# Reading a Nanobody Interface on a DUF4258 Domain, Substitution by Substitution

The target is a DUF4258 domain-containing protein from unclassified Fibrobacter, and the binder is a nanobody; each chain is numbered sequentially from its first residue.

Target sequence: MNITDHAADQMKKRGFTAEMLGKLVKGRYWLKLSPQRKDRYLITGFVDGKWWTVVTEKDLYTMVTVRRAHASEIEGD

Starting nanobody sequence: EVQLVESGGGVVQPGGSLRLSCVASRIGSRILGMAWYRQTPGNQRDWLATILRSGTTQYADSVKGRFTVSRDNAKNTVYLQMNSLRPEDTALYYCRDLSARYWGQGTLVTVSS

Backbone model:
């Protein structure tokens, strides 16, 4: 993934590491178009005991931010 | 590890068409989303199109109306149909999913008279 400067800052702030990103994308995750921004995708997975959401641009490659998952994002399918 | 292999590139005249393929090298991969990119020498890779397993698609403005992305889930393959090709479409074309650590070799498309 291409990690933007903002995404890198959020990773530091929230304790989400590059290793955790690797676990998330190689593990079981959900992928959906953001209901709030049609130019963003949400990738939600369970990593190291917590649910996380990575937000990307339309390219599925440029990471915009990372945060703890919202409840609605955890319920997948 | 999942590897995606691009194919279908070649030489074509302006106004022509090509269909590129992106095939997962390992069966049973859970590929929920794939995207196409292209790159010219000395430049960064440009995003072209994204397709999700659900069938959701998005396109870069530069290719809207000329390029169509599709997928065949039974074959674990994504296609890029390129119509009305122009000399500026000459590039090395790549596909990629979320889990990929490396870019593939790409497939070369040359649009020239």

Every structure and every effect on binding described here comes from computation; nothing has been measured at the bench.

## 1. A35→G, T50→V and L52→F

What happens when three positions change together? In CDR1, A35 only grazes the target's D59. In CDR2, T50 packs against the target's Y41 and L60, and its side chain hydrogen-bonds to the backbone of K58. L52, also in CDR2, rests on L31 and Y41.

Result: the mutant is expected to be a far weaker binder, and the parent sequence stays as it was. No reliable complex is predicted, so there are no new contacts to read. V50 cannot form the hydrogen bond T50 makes, which may contribute, but the three effects cannot be separated.

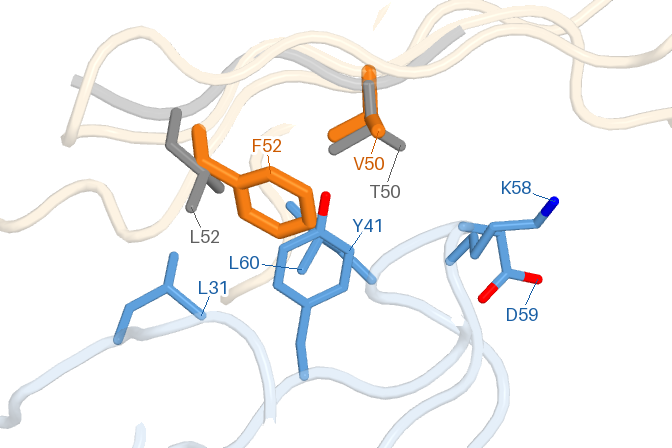
Close-up of T50→V and L52→F, laid onto the parent pose, with target residues L31, Y41, K58, D59 and L60; old side chains are gray, new ones orange and the target's blue. Here and below, any dashes link polar atoms that lie close in one sampled model; the text follows the consensus of the predictions, so the two can differ.

## 2. L32→F, L52→D and S99→T

How does the interface respond to a larger ring, an acid and an extra methyl group? L32 in CDR1 packs on the target's Y29 and L31, L52 covers L31 and Y41, and S99 in CDR3 lightly brushes V25.

Result: the mutant falls far behind in the prediction, without a dependable pose. The parent sequence is kept. A plausible reason is that D52 puts a negative charge where L52 met the greasy side chain of L31, though the other two substitutions may share the blame.

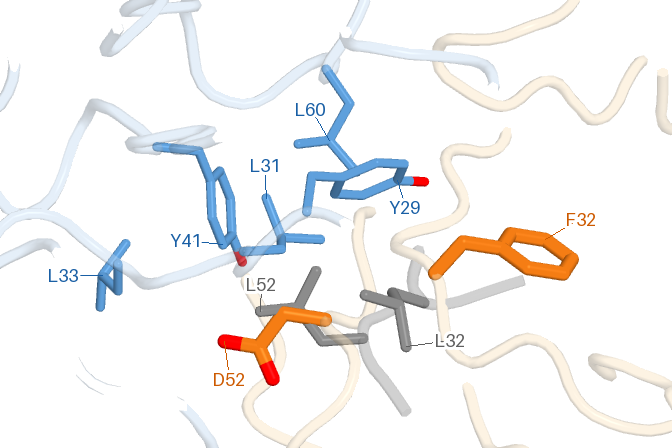
Close-up of L32→F and L52→D, with target residues Y29, L31, L33, Y41 and L60.

## 3. L32→V, G33→T and L52→F

Can CDR1 trade bulk between neighbors while CDR2 takes on a ring? L32 packs on the target's Y29 and L31, G33 sits lightly against L31 and L60, and L52 lies on L31 and Y41.

Result: a much weaker binder is expected, and the parent sequence is unchanged. The model does not settle on a binding arrangement. T33 adds bulk where glycine had no side chain, so crowding is one possible cause; the mutant does not isolate it.

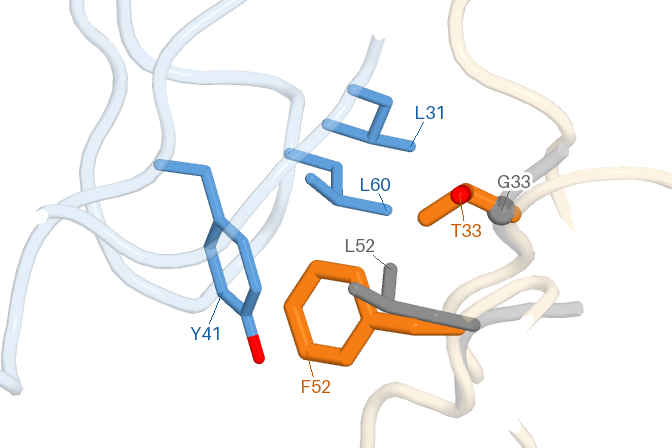
Close-up of G33→T and L52→F, laid onto the parent pose, with target residues L31, Y41 and L60.

## 4. L32→I and Q58→L

What if one substitution barely changes the chemistry and the other removes a polar group? L32 touches the target's Y29 and L31. Q58, in CDR2, packs on Y41 and K58, while its side chain hydrogen-bonds to the backbone of K38.

Result: the mutant is predicted to bind far less well, so the parent sequence remains. Its placement on the target is too uncertain to interpret. L58 cannot replace the hydrogen bond to K38, a likely but unisolated part of the loss.

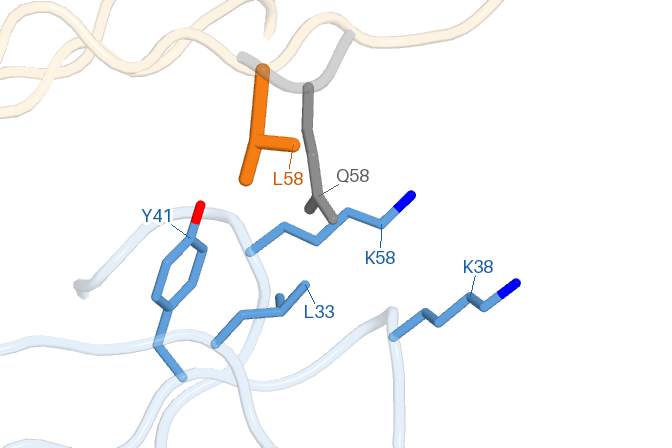
Close-up of Q58→L, with target residues L33, K38, Y41 and K58.

## 5. L52→I and L98→F

Does reshaping one greasy side chain and enlarging another alter the fit? L52 packs on the target's L31 and Y41. L98, in CDR3, packs on Y29 and I43.

Result: the mutant comes out ahead in the prediction and becomes the new parent sequence, carrying I52 and F98 forward. I52 now reaches K32 as well as L31 and Y41, and F98 spreads over M1, V25, Y29, I43 and T56. Q58 gains a hydrogen bond to Y41, S99 packs on V25, and R101 no longer sits close to the like-charged K26. The broader nonpolar contact probably helps, but the two substitutions share the credit.

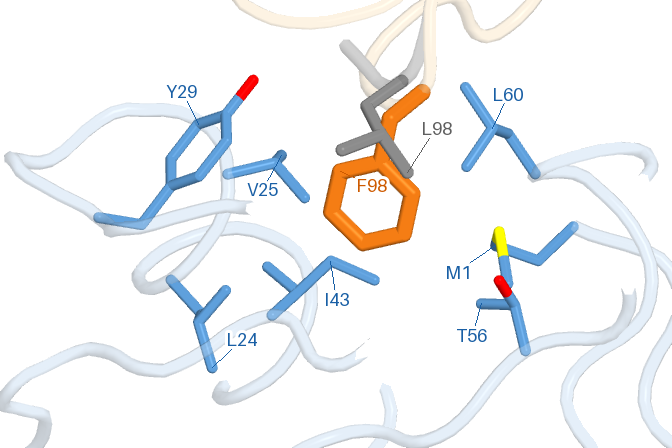
Close-up of L98→F, with target residues M1, L24, V25, Y29, I43, T56 and L60.

## 6. R30→S, Q58→I and F98→S

How much do polarity and size matter across three loops? R30 in CDR1 has no steady contact with the target. Q58 packs on Y41 and K58 and hydrogen-bonds to Y41 and the backbone of K38. F98 covers M1, V25, Y29, I43 and T56.

Result: the mutant drops far behind in the prediction, and the parent sequence is retained. No clear complex emerges. S98 is too small and polar to replace the ring's nonpolar contact, and I58 cannot hydrogen-bond through its side chain; either may matter.

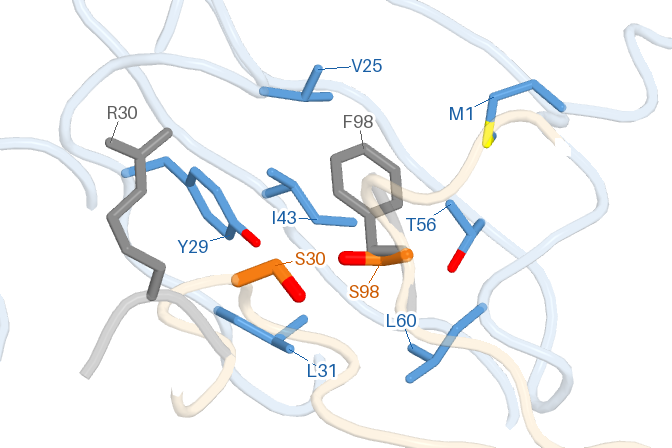
Close-up of R30→S and F98→S, laid onto the parent pose, with target residues M1, V25, Y29, L31, I43, T56 and L60.

## 7. L32→F, A35→M and F98→R

Could a positive charge serve in CDR3 while CDR1 gains bulk? L32 packs on the target's Y29 and L31, A35 just reaches D59, and F98 lies across M1, V25, Y29, I43 and T56.

Result: binding is expected to be far weaker, leaving the parent sequence in place. The predicted pose cannot be trusted. R98 places a charge among largely nonpolar neighbors, a reasonable suspect, although the CDR1 substitutions could also contribute.

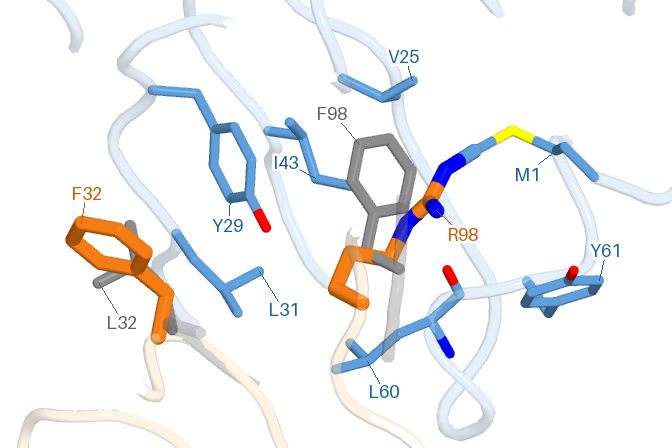
Close-up of L32→F and F98→R, with target residues M1, V25, Y29, L31, I43, L60 and Y61.

## 8. R53→D

Does reversing a charge in CDR2 matter here? R53 makes no steady contact with the target in the parent sequence.

Result: the mutant is predicted to bind about as well as before, and the parent sequence stays. D53 makes only slight contact with L31. With so little touching the target before or after, a small effect is unsurprising.

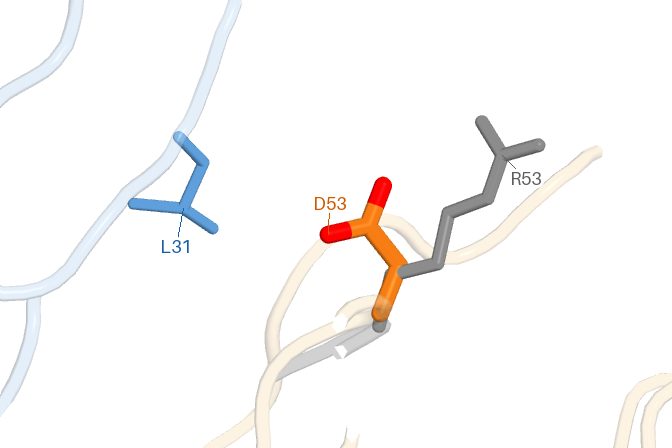
Close-up of R53→D, with target residue L31.

## 9. R30→Y, L32→Y and I52→L

What do two tyrosines in CDR1 and a return to leucine in CDR2 do together? R30 has no steady partner, L32 packs on the target's Y29 and L31, and I52 packs on L31, K32 and Y41.

Result: the mutant comes out behind in the prediction, so I52 and the CDR1 residues remain. Y30 still lacks a steady contact, while Y32 and L52 touch the same target residues as their predecessors. The contacts therefore do not explain the drop.

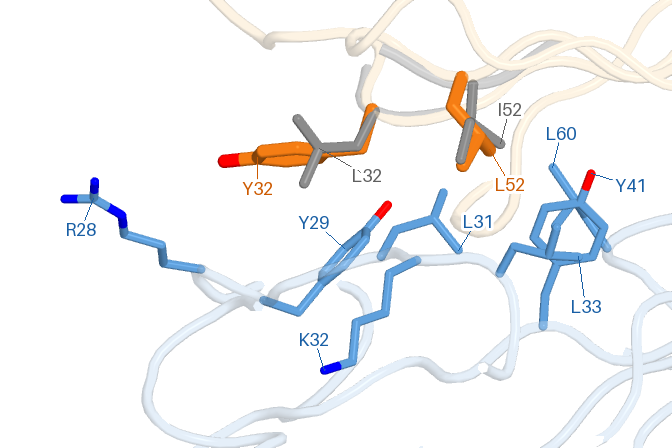
Close-up of L32→Y and I52→L, with target residues R28, Y29, L31, K32, L33, Y41 and L60.

## 10. I52→N

Can a polar side chain take over the center of CDR2? I52 packs on the target's L31, K32 and Y41, and nothing else changes.

Result: this is expected to be a far weaker binder, and the parent sequence holds. The complex is no longer predicted with confidence. Here the effect belongs to one substitution: N52 likely pays for placing a polar amide against nonpolar surface.

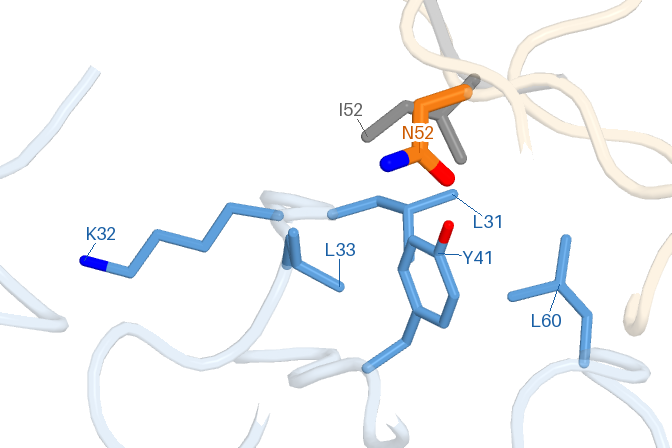
Close-up of I52→N, laid onto the parent pose, with target residues L31, K32, L33, Y41 and L60.

## 11. R30→M and T56→F

Would more nonpolar surface at two positions tell? R30 has no steady contact, while T56, in CDR2, sits lightly near the target's L33 and Y41.

Result: the prediction is essentially level, and the parent sequence is not replaced. M30 finds no steady partner. F56 packs on L33, but I52 loses its contact with K32, so gain and loss may roughly cancel.

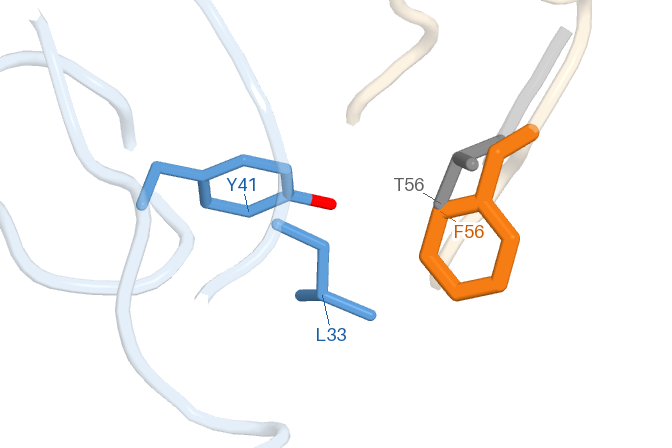
Close-up of T56→F, with target residues L33 and Y41.

## 12. R30→K and L32→P

How does CDR1 fare with one positive residue swapped for another and a proline beside the contact surface? R30 has no steady contact with the target; L32 packs on Y29 and L31.

Result: the mutant is predicted to be a weaker binder, and neither substitution is kept. K30 stays without a steady contact. P32 holds on to Y29 but loses L31, so reduced nonpolar contact may be involved, although the pair is not separated.

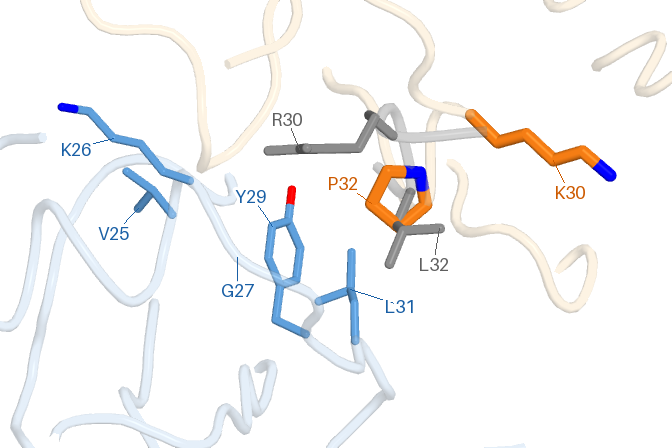
Close-up of R30→K and L32→P, with target residues V25, K26, G27, Y29 and L31.

## 13. G33→A

What does a single methyl group do in CDR1? G33 lies lightly against the target's L31 and L60.

Result: the mutant lands behind in the prediction, so G33 remains in the parent sequence. A33 packs on L31 and L60, and R53 gains a salt bridge with D77, while I52 loses K32. On balance this contact list looks richer, not poorer, so it does not account for the decline.

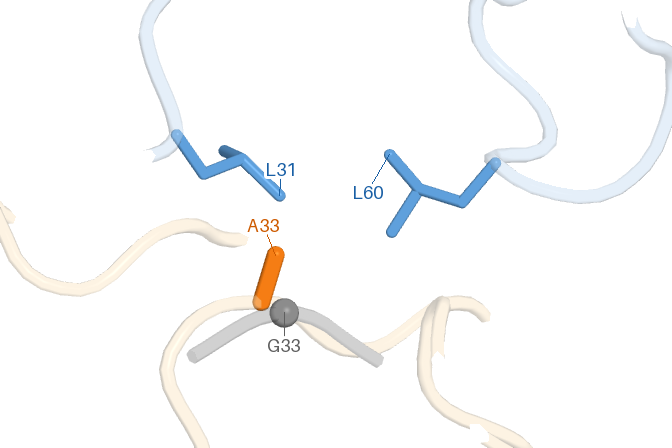
Close-up of G33→A, with target residues L31 and L60.

## 14. M34→Q, T50→N and I52→F

Can the middle of the interface be rebuilt at three points? M34 in CDR1 touches the target's L60 lightly. T50 packs on Y41 and L60 and hydrogen-bonds to the backbone of K58. I52 packs on L31, K32 and Y41.

Result: much weaker binding is expected, and the parent sequence stands. The modelled complex is too unsure to yield contacts. F52 is bulkier than I52 and may not fit the same space, but the mutant cannot single it out.

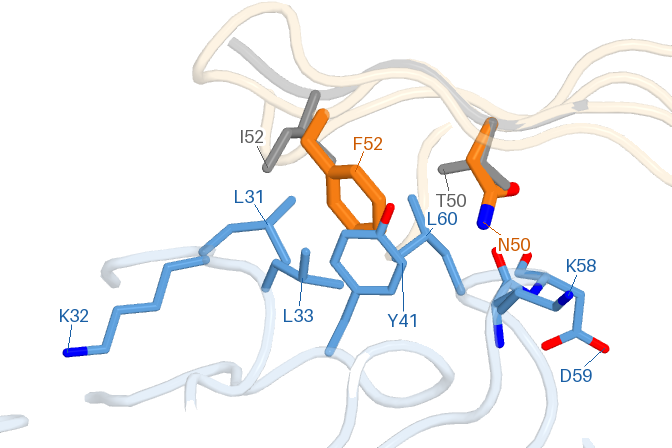
Close-up of T50→N and I52→F, laid onto the parent pose, with target residues L31, K32, L33, Y41, K58, D59 and L60.

## 15. L32→W and Q58→L

What follows from a large ring in CDR1 and a nonpolar side chain in CDR2? L32 packs on the target's Y29 and L31. Q58 packs on Y41 and K58, with hydrogen bonds to Y41 and the backbone of K38.

Result: the mutant trails far behind in the prediction, and the parent sequence is unchanged. Again, no binding pose can be relied on. L58 gives up both hydrogen bonds, a probable cost, while the contribution of W32 remains unknown.

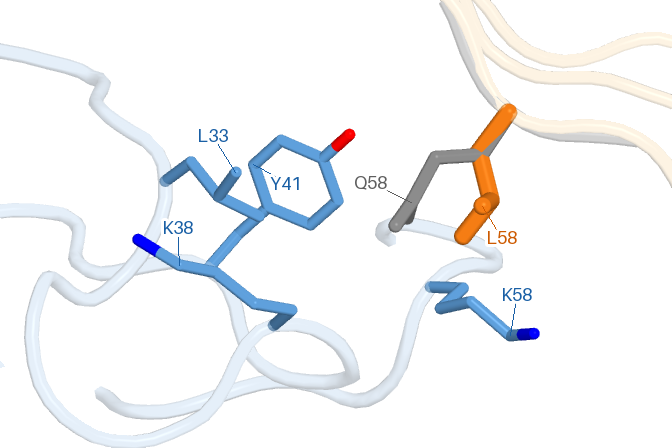
Close-up of Q58→L, laid onto the parent pose, with target residues L33, K38, Y41 and K58.

## 16. T50→Y, Q58→F and S99→V

Can CDR2 accept two rings while CDR3 turns more nonpolar? T50 packs on the target's Y41 and L60 and hydrogen-bonds to the backbone of K58. Q58 packs on Y41 and K58 and hydrogen-bonds to Y41 and the backbone of K38. S99 packs on V25.

Result: a far weaker binder is expected, so all three residues stay. The prediction offers no firm complex. Two much larger side chains may crowd CDR2, though no single substitution can be held responsible.

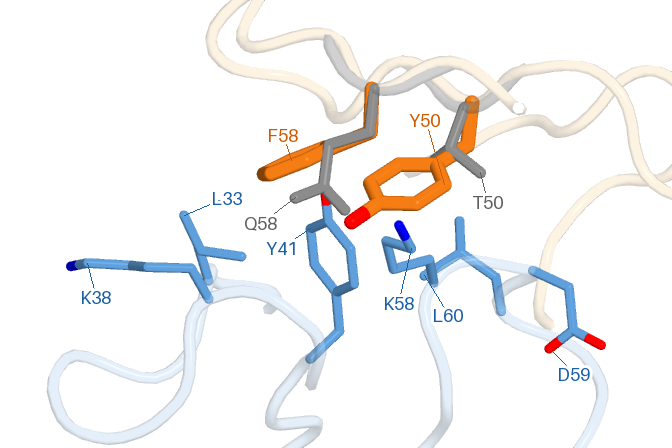
Close-up of T50→Y and Q58→F, laid onto the parent pose, with target residues L33, K38, Y41, K58, D59 and L60.

## 17. I31→V, Q58→S and F98→P

What if three side chains all become smaller? I31 in CDR1 has no steady contact. Q58 packs on the target's Y41 and K58 and hydrogen-bonds to Y41 and the backbone of K38. F98 covers M1, V25, Y29, I43 and T56.

Result: the mutant moves ahead in the prediction and becomes the parent sequence, now with V31, S58 and P98. S58 keeps the hydrogen bond to Y41 but not the one to K38; P98 packs on Y29, I43 and L60. T56 gains L33 and R101 packs on the like-charged K26, while S99 loses V25 and W103 loses Y61. These mixed changes do not clearly explain the gain, which belongs to the three substitutions jointly.

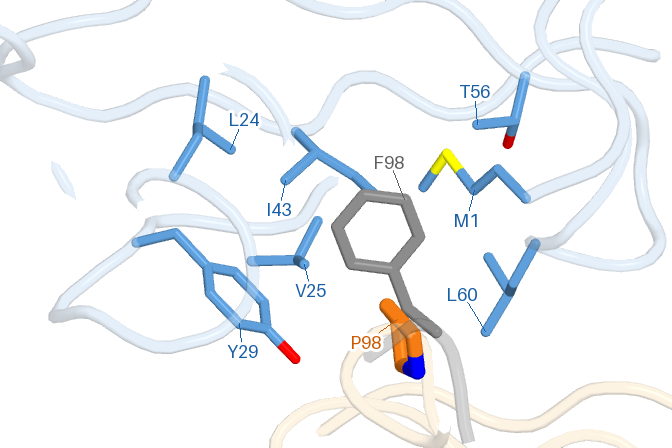
Close-up of F98→P, with target residues M1, L24, V25, Y29, I43, T56 and L60.

## 18. L32→P

How does proline at position 32 behave alone in this parent sequence, with R30 intact? L32 now packs only on the target's Y29.

Result: the mutant is expected to be a stronger binder, and P32 is carried forward. P32 packs on Y29 and L31. Nearby, R30 hydrogen-bonds to the backbone of Y29, packs on W30 and forms a salt bridge with D77. The new pairing of opposite charges is a likely contributor.

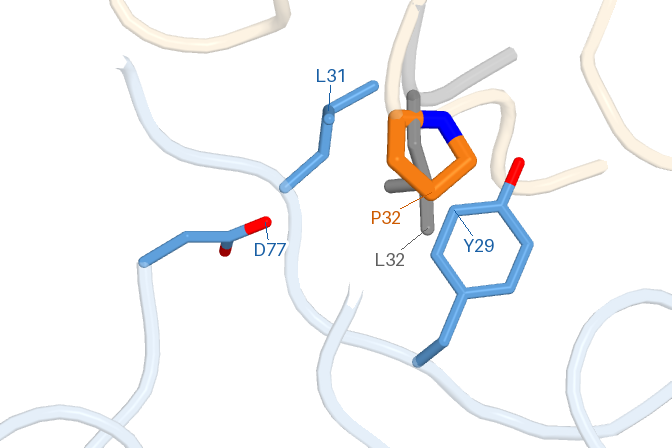
Close-up of L32→P, with target residues Y29, L31 and D77.

## The final design

This last mutant is the overall best, and is predicted to bind far better than the starting sequence. It differs by I31→V, L32→P, L52→I, Q58→S and L98→P.

Final nanobody sequence: EVQLVESGGGVVQPGGSLRLSCVASRIGSRVPGMAWYRQTPGNQRDWLATIIRSGTTSYADSVKGRFTVSRDNAKNTVYLQMNSLRPEDTALYYCRDPSARYWGQGTLVTVSS

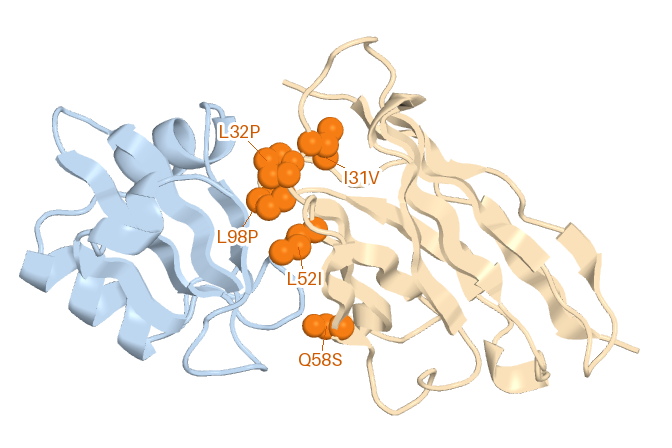
The whole final complex, with the target pale blue, the binder pale orange, and the side chains that differ from the start shown as orange spheres.

## What this target wants from a binder

The predictions favor a compact nonpolar side chain at position 52, against the target's L31 and Y41. Isoleucine serves in the final design; asparagine alone is enough to ruin the prediction, and aspartate and phenylalanine appear only in far weaker mutants, always in company.

Position 58 favors a polar side chain that can hydrogen-bond to Y41. Glutamine and serine both work, whereas leucine, isoleucine and phenylalanine all accompany large losses. Threonine at 50 also looks worth keeping, since it combines packing with a hydrogen bond to K58's backbone, although its replacements were never tested alone.

Position 98 favors nonpolar contact with Y29 and I43: leucine, phenylalanine and proline are all workable, while serine and arginine occur in poor combinations. At 32, proline helps in the final setting but sits in a weaker mutant when paired with R30→K, so context matters. Keeping R30 is sensible because it can pair with the target's D77, and G33 is best left without a side chain.

Positions 53 and 56 seem to offer little leverage. The main things to avoid are polar or charged groups against the nonpolar patch, lost hydrogen bonds at 58, and added bulk at 33.